The target was a CBS domain-containing protein from Bacteroidota.

Target sequence: MRVAVDSVTKYMAKKPITFRPDQSIHDVIQVLLKKRISGAPVLNEHDEIVGIISERDCLKVMVDSVYHNLPSGTVSDYMSHNVTTISDQKSIVEVASAFLNTNFKRFPVVNHEGKLVGQISRSDVLRAVKDMQSTTWQDVVERVVNDHTVIKENYKDVLKTRN

Starting minibinder sequence: DDDDDDDDEEDARETLYLLLFLLQYALQTRNKRMLRQVRRDARPFYRKRGREDAYDAWFEDEDAIRAFVAALEEGDEFGDDDDDDDD

Structure prediction before any mutation:
Amino acid sequence: MRVAVDSVTKYMAKKPITFRPDQSIHDVIQVLLKKRISGAPVLNEHDEIVGIISERDCLKVMVDSVYHNLPSGTVSDYMSHNVTTISDQKSIVEVASAFLNTNFKRFPVVNHEGKLVGQISRSDVLRAVKDMQSTTWQDVVERVVNDHTVIKENYKDVLKTRN
Amino acid sequence: DDDDDDDDEEDARETLYLLLFLLQYALQTRNKRMLRQVRRDARPFYRKRGREDAYDAWFEDEDAIRAFVAALEEGDEFGDDDDDDDD
Repeated sequence: MRVAVDSVTKYMAKKPITFRPDQSIHDVIQVLLKKRISGAPVLNEHDEIVGIISERDCLKVMVDSVYHNLPSGTVSDYMSHNVTTISDQKSIVEVASAFLNTNFKRFPVVNHEGKLVGQISRSDVLRAVKDMQSTTWQDVVERVVNDHTVIKENYKDVLKTRN
Repeated sequence: DDDDDDDDEEDARETLYLLLFLLQYALQTRNKRMLRQVRRDARPFYRKRGREDAYDAWFEDEDAIRAFVAALEEGDEFGDDDDDDDD
């Protein structure tokens, strides 16, 4: 029996914020901070993806401005130029696999013509995974995640060394 | 360096959720290629955290993987258990 799996288009942001490569990086910083978004595609005048700009890229702008006393730059100066995209024909399983193969936090989603149709984040995929799974699954997985990621038993270690 | 700690912690939780989802999916669909990919992708996650002990005990131990999947399926069978291999 095959489990039905949802399409990427069900969970993606359908109208993502986008930027232009010649846009001032200061304008981008303001938008990302005000909207609290982690990153956005950069499109040329033909709506083709030429890059992706992230909150981390914007942190580099702040460091450069303060530490290196550099003048204002553009989006193209700071964006990642090698953009990996996801086809809008992909399933959530395929998207989850793509996130594990990379350190990317988001992918632009494109149609068969290469035009942007949305953006999918790790958080969007997680929401999709949780929607496809039972509450029991979520409880079991949460316990494993907690055990494997953040368990620091410094208090227990102190008690163990007090004998 | 230190300015990445909050992002790394949330990223780690998200990554592990995805790894466990794909692990279960690969086992349920008998997708051996995906299973190998999940194991390969999980190793750097655990190494970065100094937790290769947990990786070895969890992802390289077939009994542990089977126990994990069984626990998930027992939760799923709590009400209804019709996902067997019968056609």

All structures and binding effects described here were predicted by computation, and none was measured.

The first variant combined the binder mutations Asp4His, Phe21Met and Tyr25Leu. Loop residue Asp4 had no stable contact, while in helix 1 Phe21 lay against target Val93, Val129, Met132 and Trp137, and Tyr25 against Val5 and Val93. Predicted binding was greatly reduced. No reliable complex emerged, possibly because this hydrophobic patch needed the aromatic bulk.

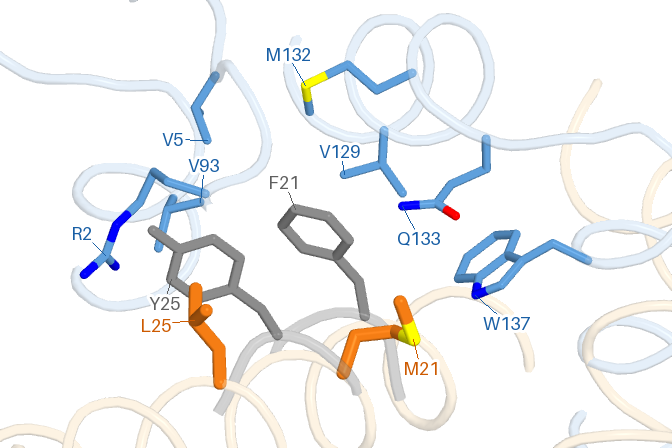
Phe21Met and Tyr25Leu near target Val93, Met132 and Trp137, with old side chains gray, new ones orange and target residues blue. The close-ups each come from a single predicted structure, whose polar contacts are dashed; the text goes by what most predictions agree on, which may be fewer bonds.

Leu19Met was paired with Tyr46Trp. Leu19, in helix 1, contacted target Leu100, and Tyr46, in helix 2, hydrogen-bonded to His148. Predicted binding was essentially unchanged, and the starting design remained the baseline. The binder repositioned, with Met19 only grazing Leu100 and Trp46 meeting target Ile151. New hydrophobic contacts may have offset the lost hydrogen bonds.

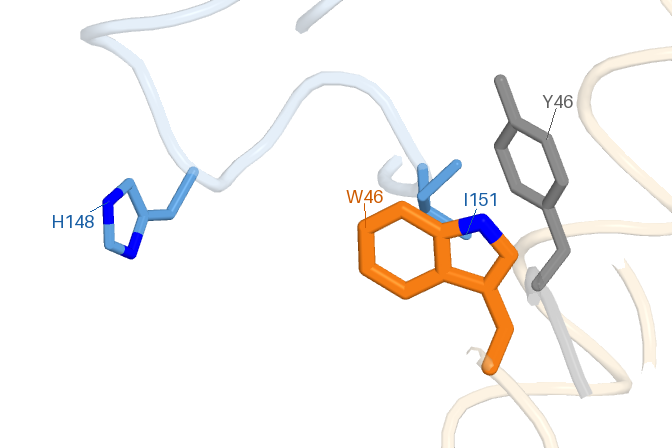
Tyr46Trp with target His148 and Ile151.

Leu18Phe, Leu19Phe and Leu72Ile came next. Both helix 1 leucines touched target Leu100, Leu18 also reached Leu126, and Leu72 in helix 4 covered Trp137 and Val140. The variant showed sharply reduced predicted binding and no dependable placement. Adjacent phenyl rings may have crowded the surface around Leu100.

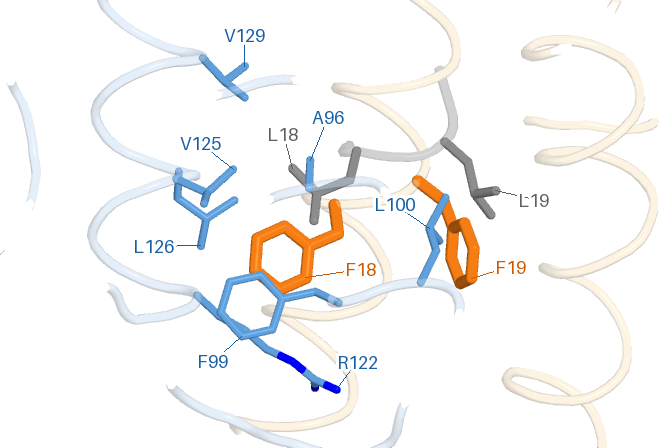
Leu18Phe and Leu19Phe near target Leu100 and Leu126.

Tyr25Leu with Tyr46Phe replaced the tyrosines contacting target Val5 and Val93, and His148, respectively. Predicted binding was strongly reduced. In a displaced binder, Leu25 kept only Val93, and Phe46 had no lasting partner. Shorter reach at position 25 and the missing hydroxyl at 46 could both have contributed.

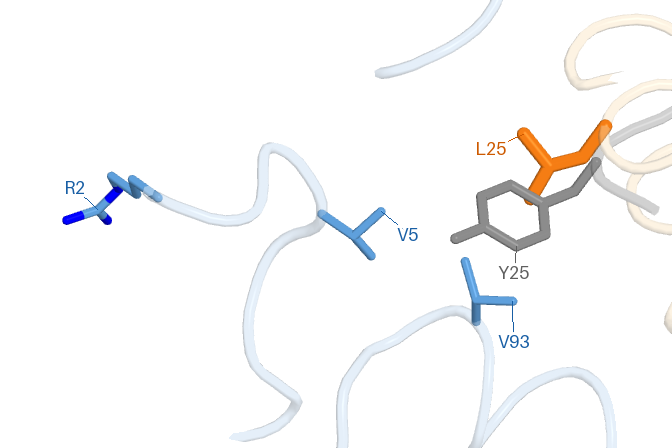
Tyr25Leu with target Arg2, Val5 and Val93.

Leu20Gln and Arg51Val altered a helix 1 leucine resting on target Val141 and Val144 and a loop arginine that brushed His148. Predicted binding was much reduced, and the complex could not be modelled with confidence. A polar amide probably suited the valine surface poorly.

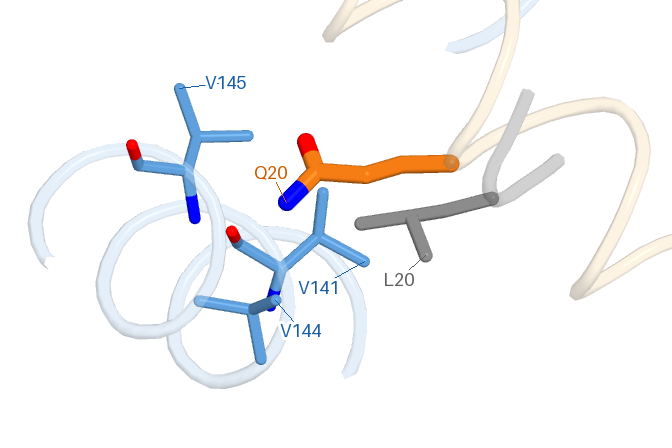
Leu20Gln beside target Val141, Val144 and Val145.

Asp11Glu, Phe21Lys and Gln28Ser all fell in helix 1. Asp11 formed a salt bridge with target Lys105, Phe21 filled the patch around Val129 and Met132, and Gln28 grazed Val3. Predicted binding was severely reduced, leaving no credible arrangement. As with methionine, loss of the ring was a plausible cause, here compounded by a charge among nonpolar residues.

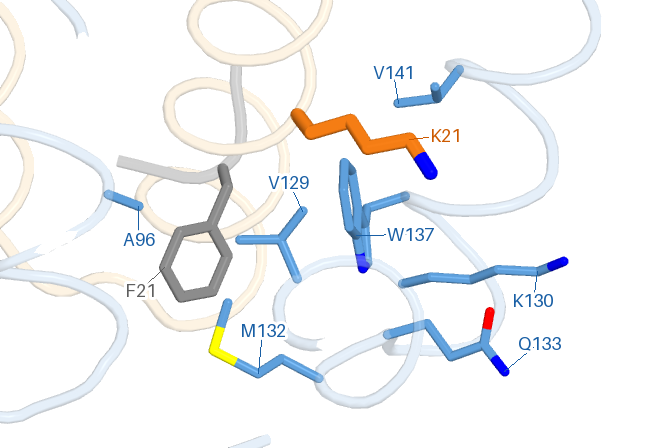
Phe21Lys near target Val129, Met132 and Trp137.

In helix 1, Glu9Leu and Tyr25Met changed a residue with no regular partner and the tyrosine on target Val5 and Val93. Predicted binding was about unchanged, so neither was kept. Met25 contacted Val3 and Val93, and Leu9 lightly touched Thr149. Long, flexible methionine seemed to span this site better than leucine had.

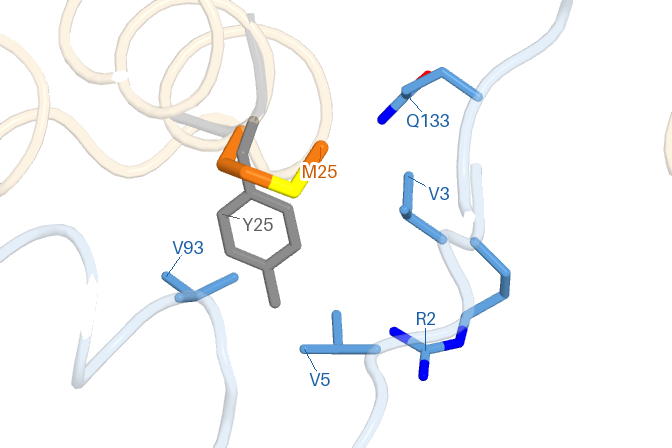
Tyr25Met with target Val3, Val5 and Val93.

Leu18Arg and Met34Gln replaced the leucine between target Leu100 and Leu126 and a helix 2 methionine on Val93. The pair greatly reduced predicted binding and gave no trustworthy model. Both put polar groups against hydrocarbon, and the earlier phenylalanine variant suggested that size might also matter at position 18.

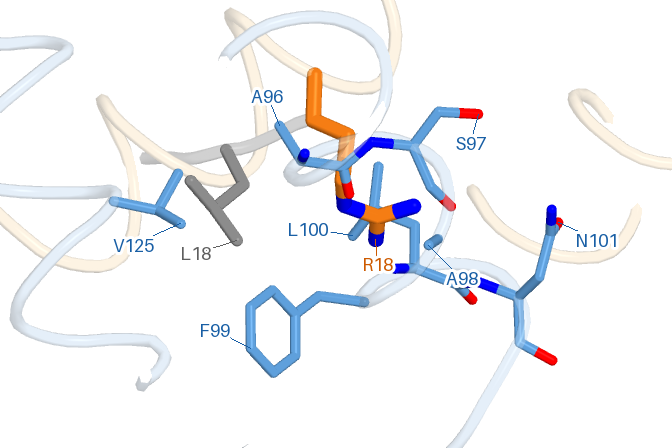
Leu18Arg near target Phe99, Leu100 and Val125.

Gln24Lys and Leu72Ala were tested together. Gln24, in helix 1, hydrogen-bonded to target Trp137, and Leu72 lay on Trp137 and Val140. Predicted binding was improved, and this variant became the baseline. Both new side chains touched Trp137, while binder Arg51 gained a salt bridge to target Asp147 and binder Ala54 reached His148. The smaller residue at 72 may have allowed closer seating, although neither mutation was tested alone.

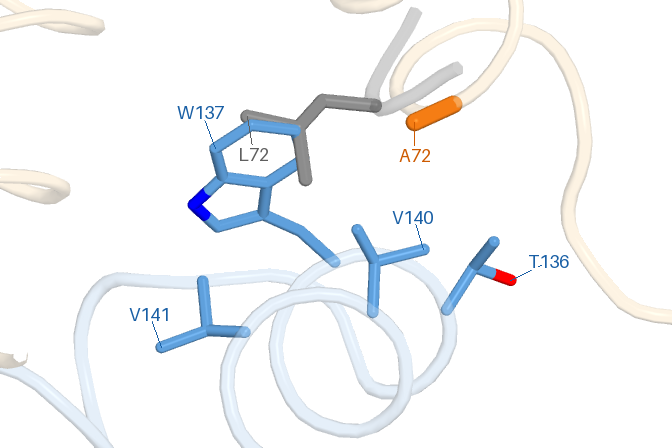
Leu72Ala with target Trp137 and Val140.

Glu14Asp and Tyr25His followed, both in helix 1. In the new baseline, Glu14 paired with target Arg122 and touched Leu126, and Tyr25 covered Val3, Val5 and Val93. Predicted binding was heavily reduced. The binder moved, Asp14 lost the salt bridge and His25 lost Val5. Both replacements were shorter and may have lacked the necessary reach.

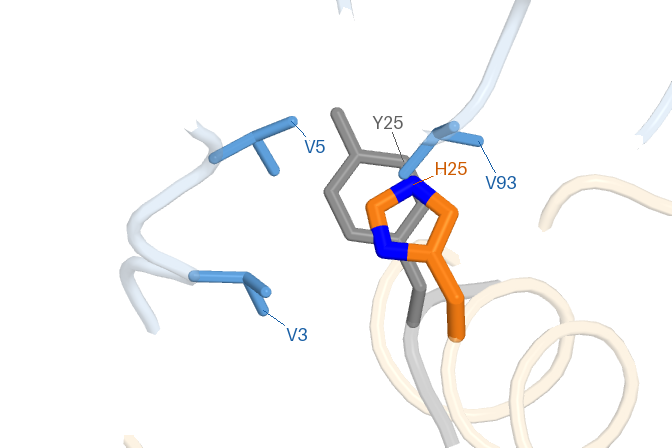
Tyr25His with target Val3, Val5 and Val93.

Ala12Glu, Glu14Phe and Leu20Tyr changed helix 1 residues that respectively grazed target Thr149, paired with Arg122, and rested on Val141 and Val144. Predicted binding was reduced, though less drastically than in the preceding variant. Glu12 found no partner, Phe14 met Phe99, Arg122 and Leu126, and Tyr20 moved to Val140. The bulkier rings may have displaced the helix, whose Arg13 lost its bonds to target Glu142 and Asn146.

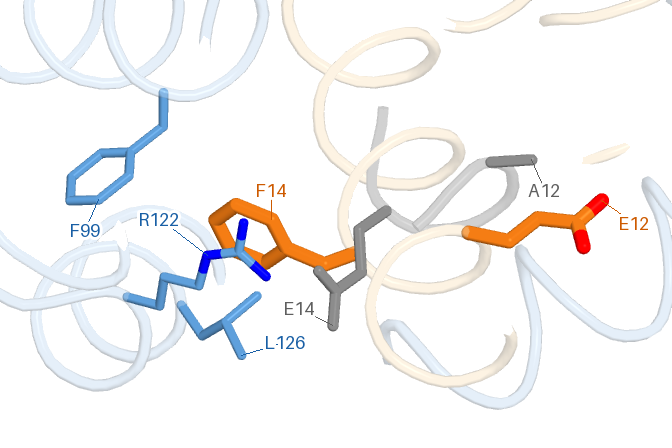
Glu14Phe and Ala12Glu, shown with target Phe99, Arg122 and Leu126.

Another variant carried Tyr17Met, Trp58Phe and Phe78Pro. Tyr17 in helix 1 touched target Leu126, Val141 and Val145, Trp58 in helix 3 touched Val144 and His148, and loop residue Phe78 had no persistent contact. The combination improved predicted binding, and all three entered the baseline. Met17 kept only Val141 and Phe58 only His148, but binder Phe68 and Ala71 gained contacts with target Val144 and Val140, respectively. Trimming the large aromatics may have let helix 4 settle closer.

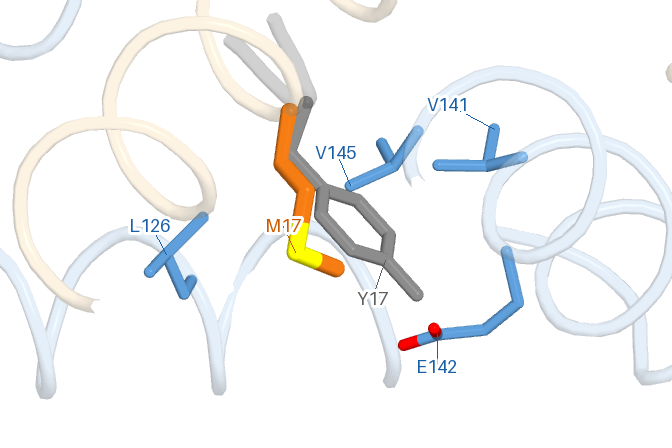
Tyr17Met with target Leu126, Val141, Glu142 and Val145.

Leu19Ala, Pro78Val and Asp80Ala altered the leucine on target Leu100 and two loop residues with no steady partners. Predicted binding was markedly reduced. Ala19 still touched Leu100, but the binder shifted, Leu18 lost that residue, and Tyr46 and Phe58 no longer lay against target His148. Alanine may have been too small to brace the helix.

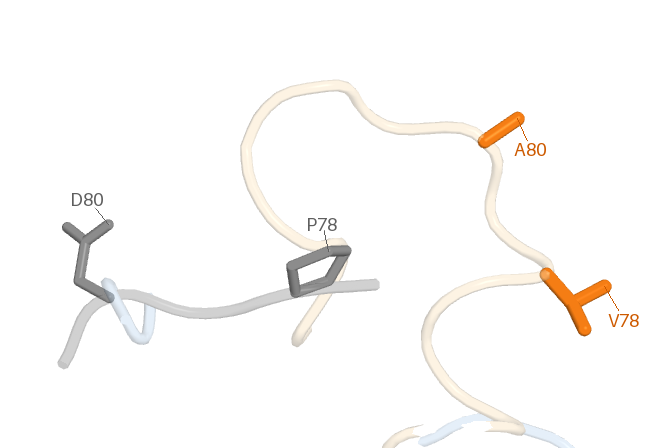
Asp80Ala and Pro78Val, with no target residue close enough to be drawn.

Asp1Glu and Lys24Glu changed a noncontacting terminal residue and the lysine that now hydrogen-bonded to target Gln133 and lay along Trp137. Predicted binding was greatly reduced. Glu24 hydrogen-bonded to Trp137 instead, and the repositioned binder lost contacts with target Val3 and His148. The charge reversal was the likelier cause, since position 1 still touched nothing consistently.

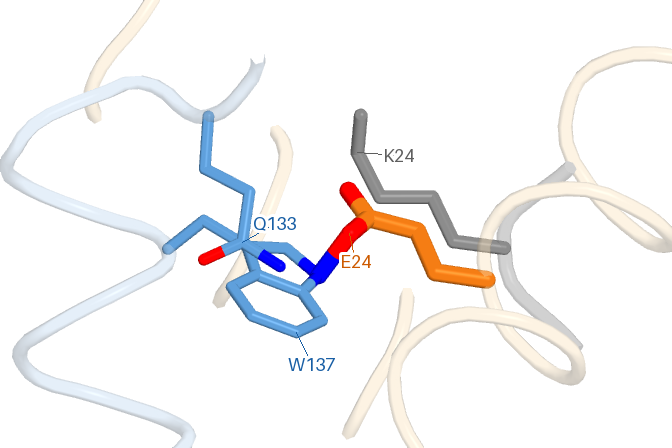
Lys24Glu with target Gln133 and Trp137.

Ala54Leu was combined with the loop mutations Asp76Gln and Glu77Val. Ala54, in helix 3, sat against target His148, Asp76 skimmed Gln133 and Ser134, and Glu77 had no stable partner. The result was strongly reduced predicted binding. Leu54 met target Tyr155 instead, and helix 1 lost contacts with Leu100, Val144 and Val145. Leucine may have been too large for the space beside His148.

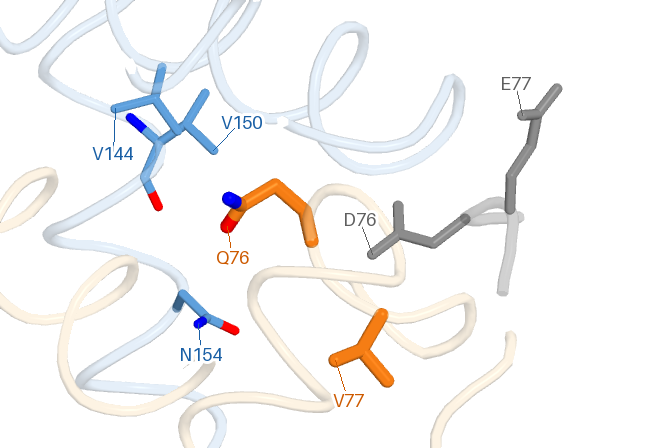
Asp76Gln and Glu77Val, shown with target Val144, Val150 and Asn154.

Asp2Gln, Gln37Tyr and Ala71Lys replaced a noncontacting loop residue, a helix 2 glutamine just reaching target Asn101, and the helix 4 alanine on Val140. Predicted binding was sharply reduced, with no well-defined complex. A long, charged side chain may not have fitted against Val140.

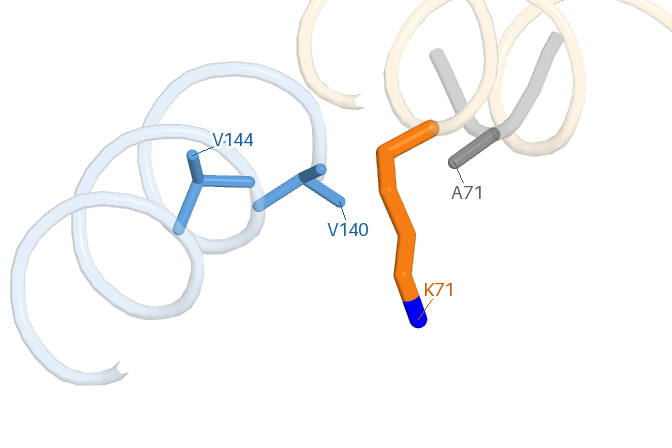
Ala71Lys near target Val140 and Val144.

Phe58Ile and Glu74Arg changed the ring on target His148 and a loop glutamate that brushed Thr136. Predicted binding was far lower than the baseline's. In the rearranged complex, Ile58 and Arg74 only grazed target Asn154 and Arg143, respectively, and binder Asp76 came close to the like-charged target Asp147. Position 58 may have needed a flat ring, which both tryptophan and phenylalanine had provided.

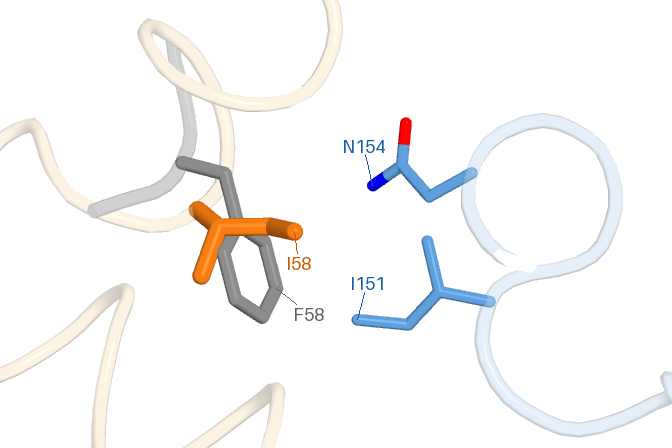
Phe58Ile with target Ile151 and Asn154.

Arg13Lys, Ala71His and Asp80Ala were introduced together. Arg13 formed a salt bridge with target Glu142, hydrogen-bonded to Asn146 and lay on Val145, while Ala71 touched Val140 and Asp80 had no fixed partner. Predicted binding was greatly reduced. The binder moved, Lys13 retained only slight contact with Val145, and His71 made none that lasted. Lysine probably could not reproduce arginine's branched bonding, and histidine, like lysine earlier, may have been too large at 71.

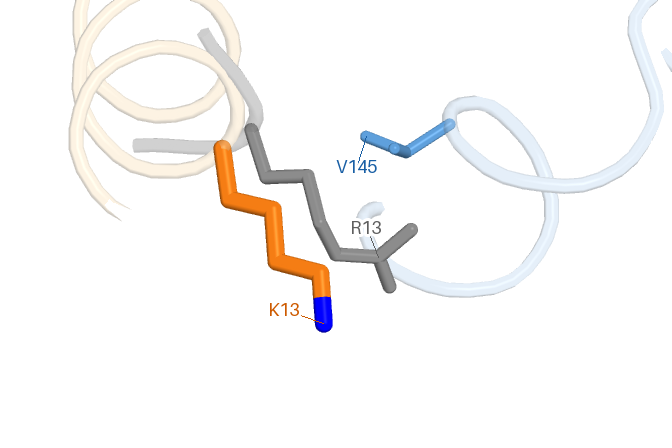
Arg13Lys with target Val145.

The best design therefore carried Tyr17Met, Gln24Lys, Trp58Phe, Leu72Ala and Phe78Pro. Its interface was modelled confidently, and its predicted binding was greatly improved over the start.

Final sequence: DDDDDDDDEEDARETLMLLLFLLKYALQTRNKRMLRQVRRDARPFYRKRGREDAYDAFFEDEDAIRAFVAAAEEGDEPGDDDDDDDD

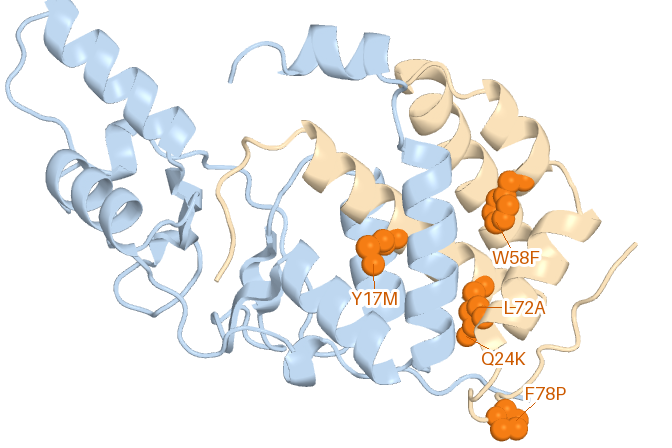
The final complex, with the target pale blue, the binder pale orange and the side chains that differ from the start as orange spheres.

Because every variant combined mutations, preferences at single positions remained inferences. The predictions favored a hydrophobic face on binder helix 1: leucines at 18, 19 and 22 around target Leu100, leucine at 20 on Val141 and Val144, phenylalanine at 21 against Val93, Val129 and Met132, and tyrosine or possibly methionine at 25 near Val3 and Val93. Around this core they favored binder Asp11 for target Lys105, Arg13 for Glu142 and Asn146, and Lys24 for Gln133 and Trp137.

They also favored methionine at binder position 17, aromatic rings at 46 and 58 near target His148, Phe68 on the target's valines, and alanines at 54, 71 and 72, where the helices approached closely. They disfavored polar or charged residues in the hydrophobic core, larger side chains at 18, 20, 54 and 71, shorter ones at 14, 19 and 25, and a negative charge at 24.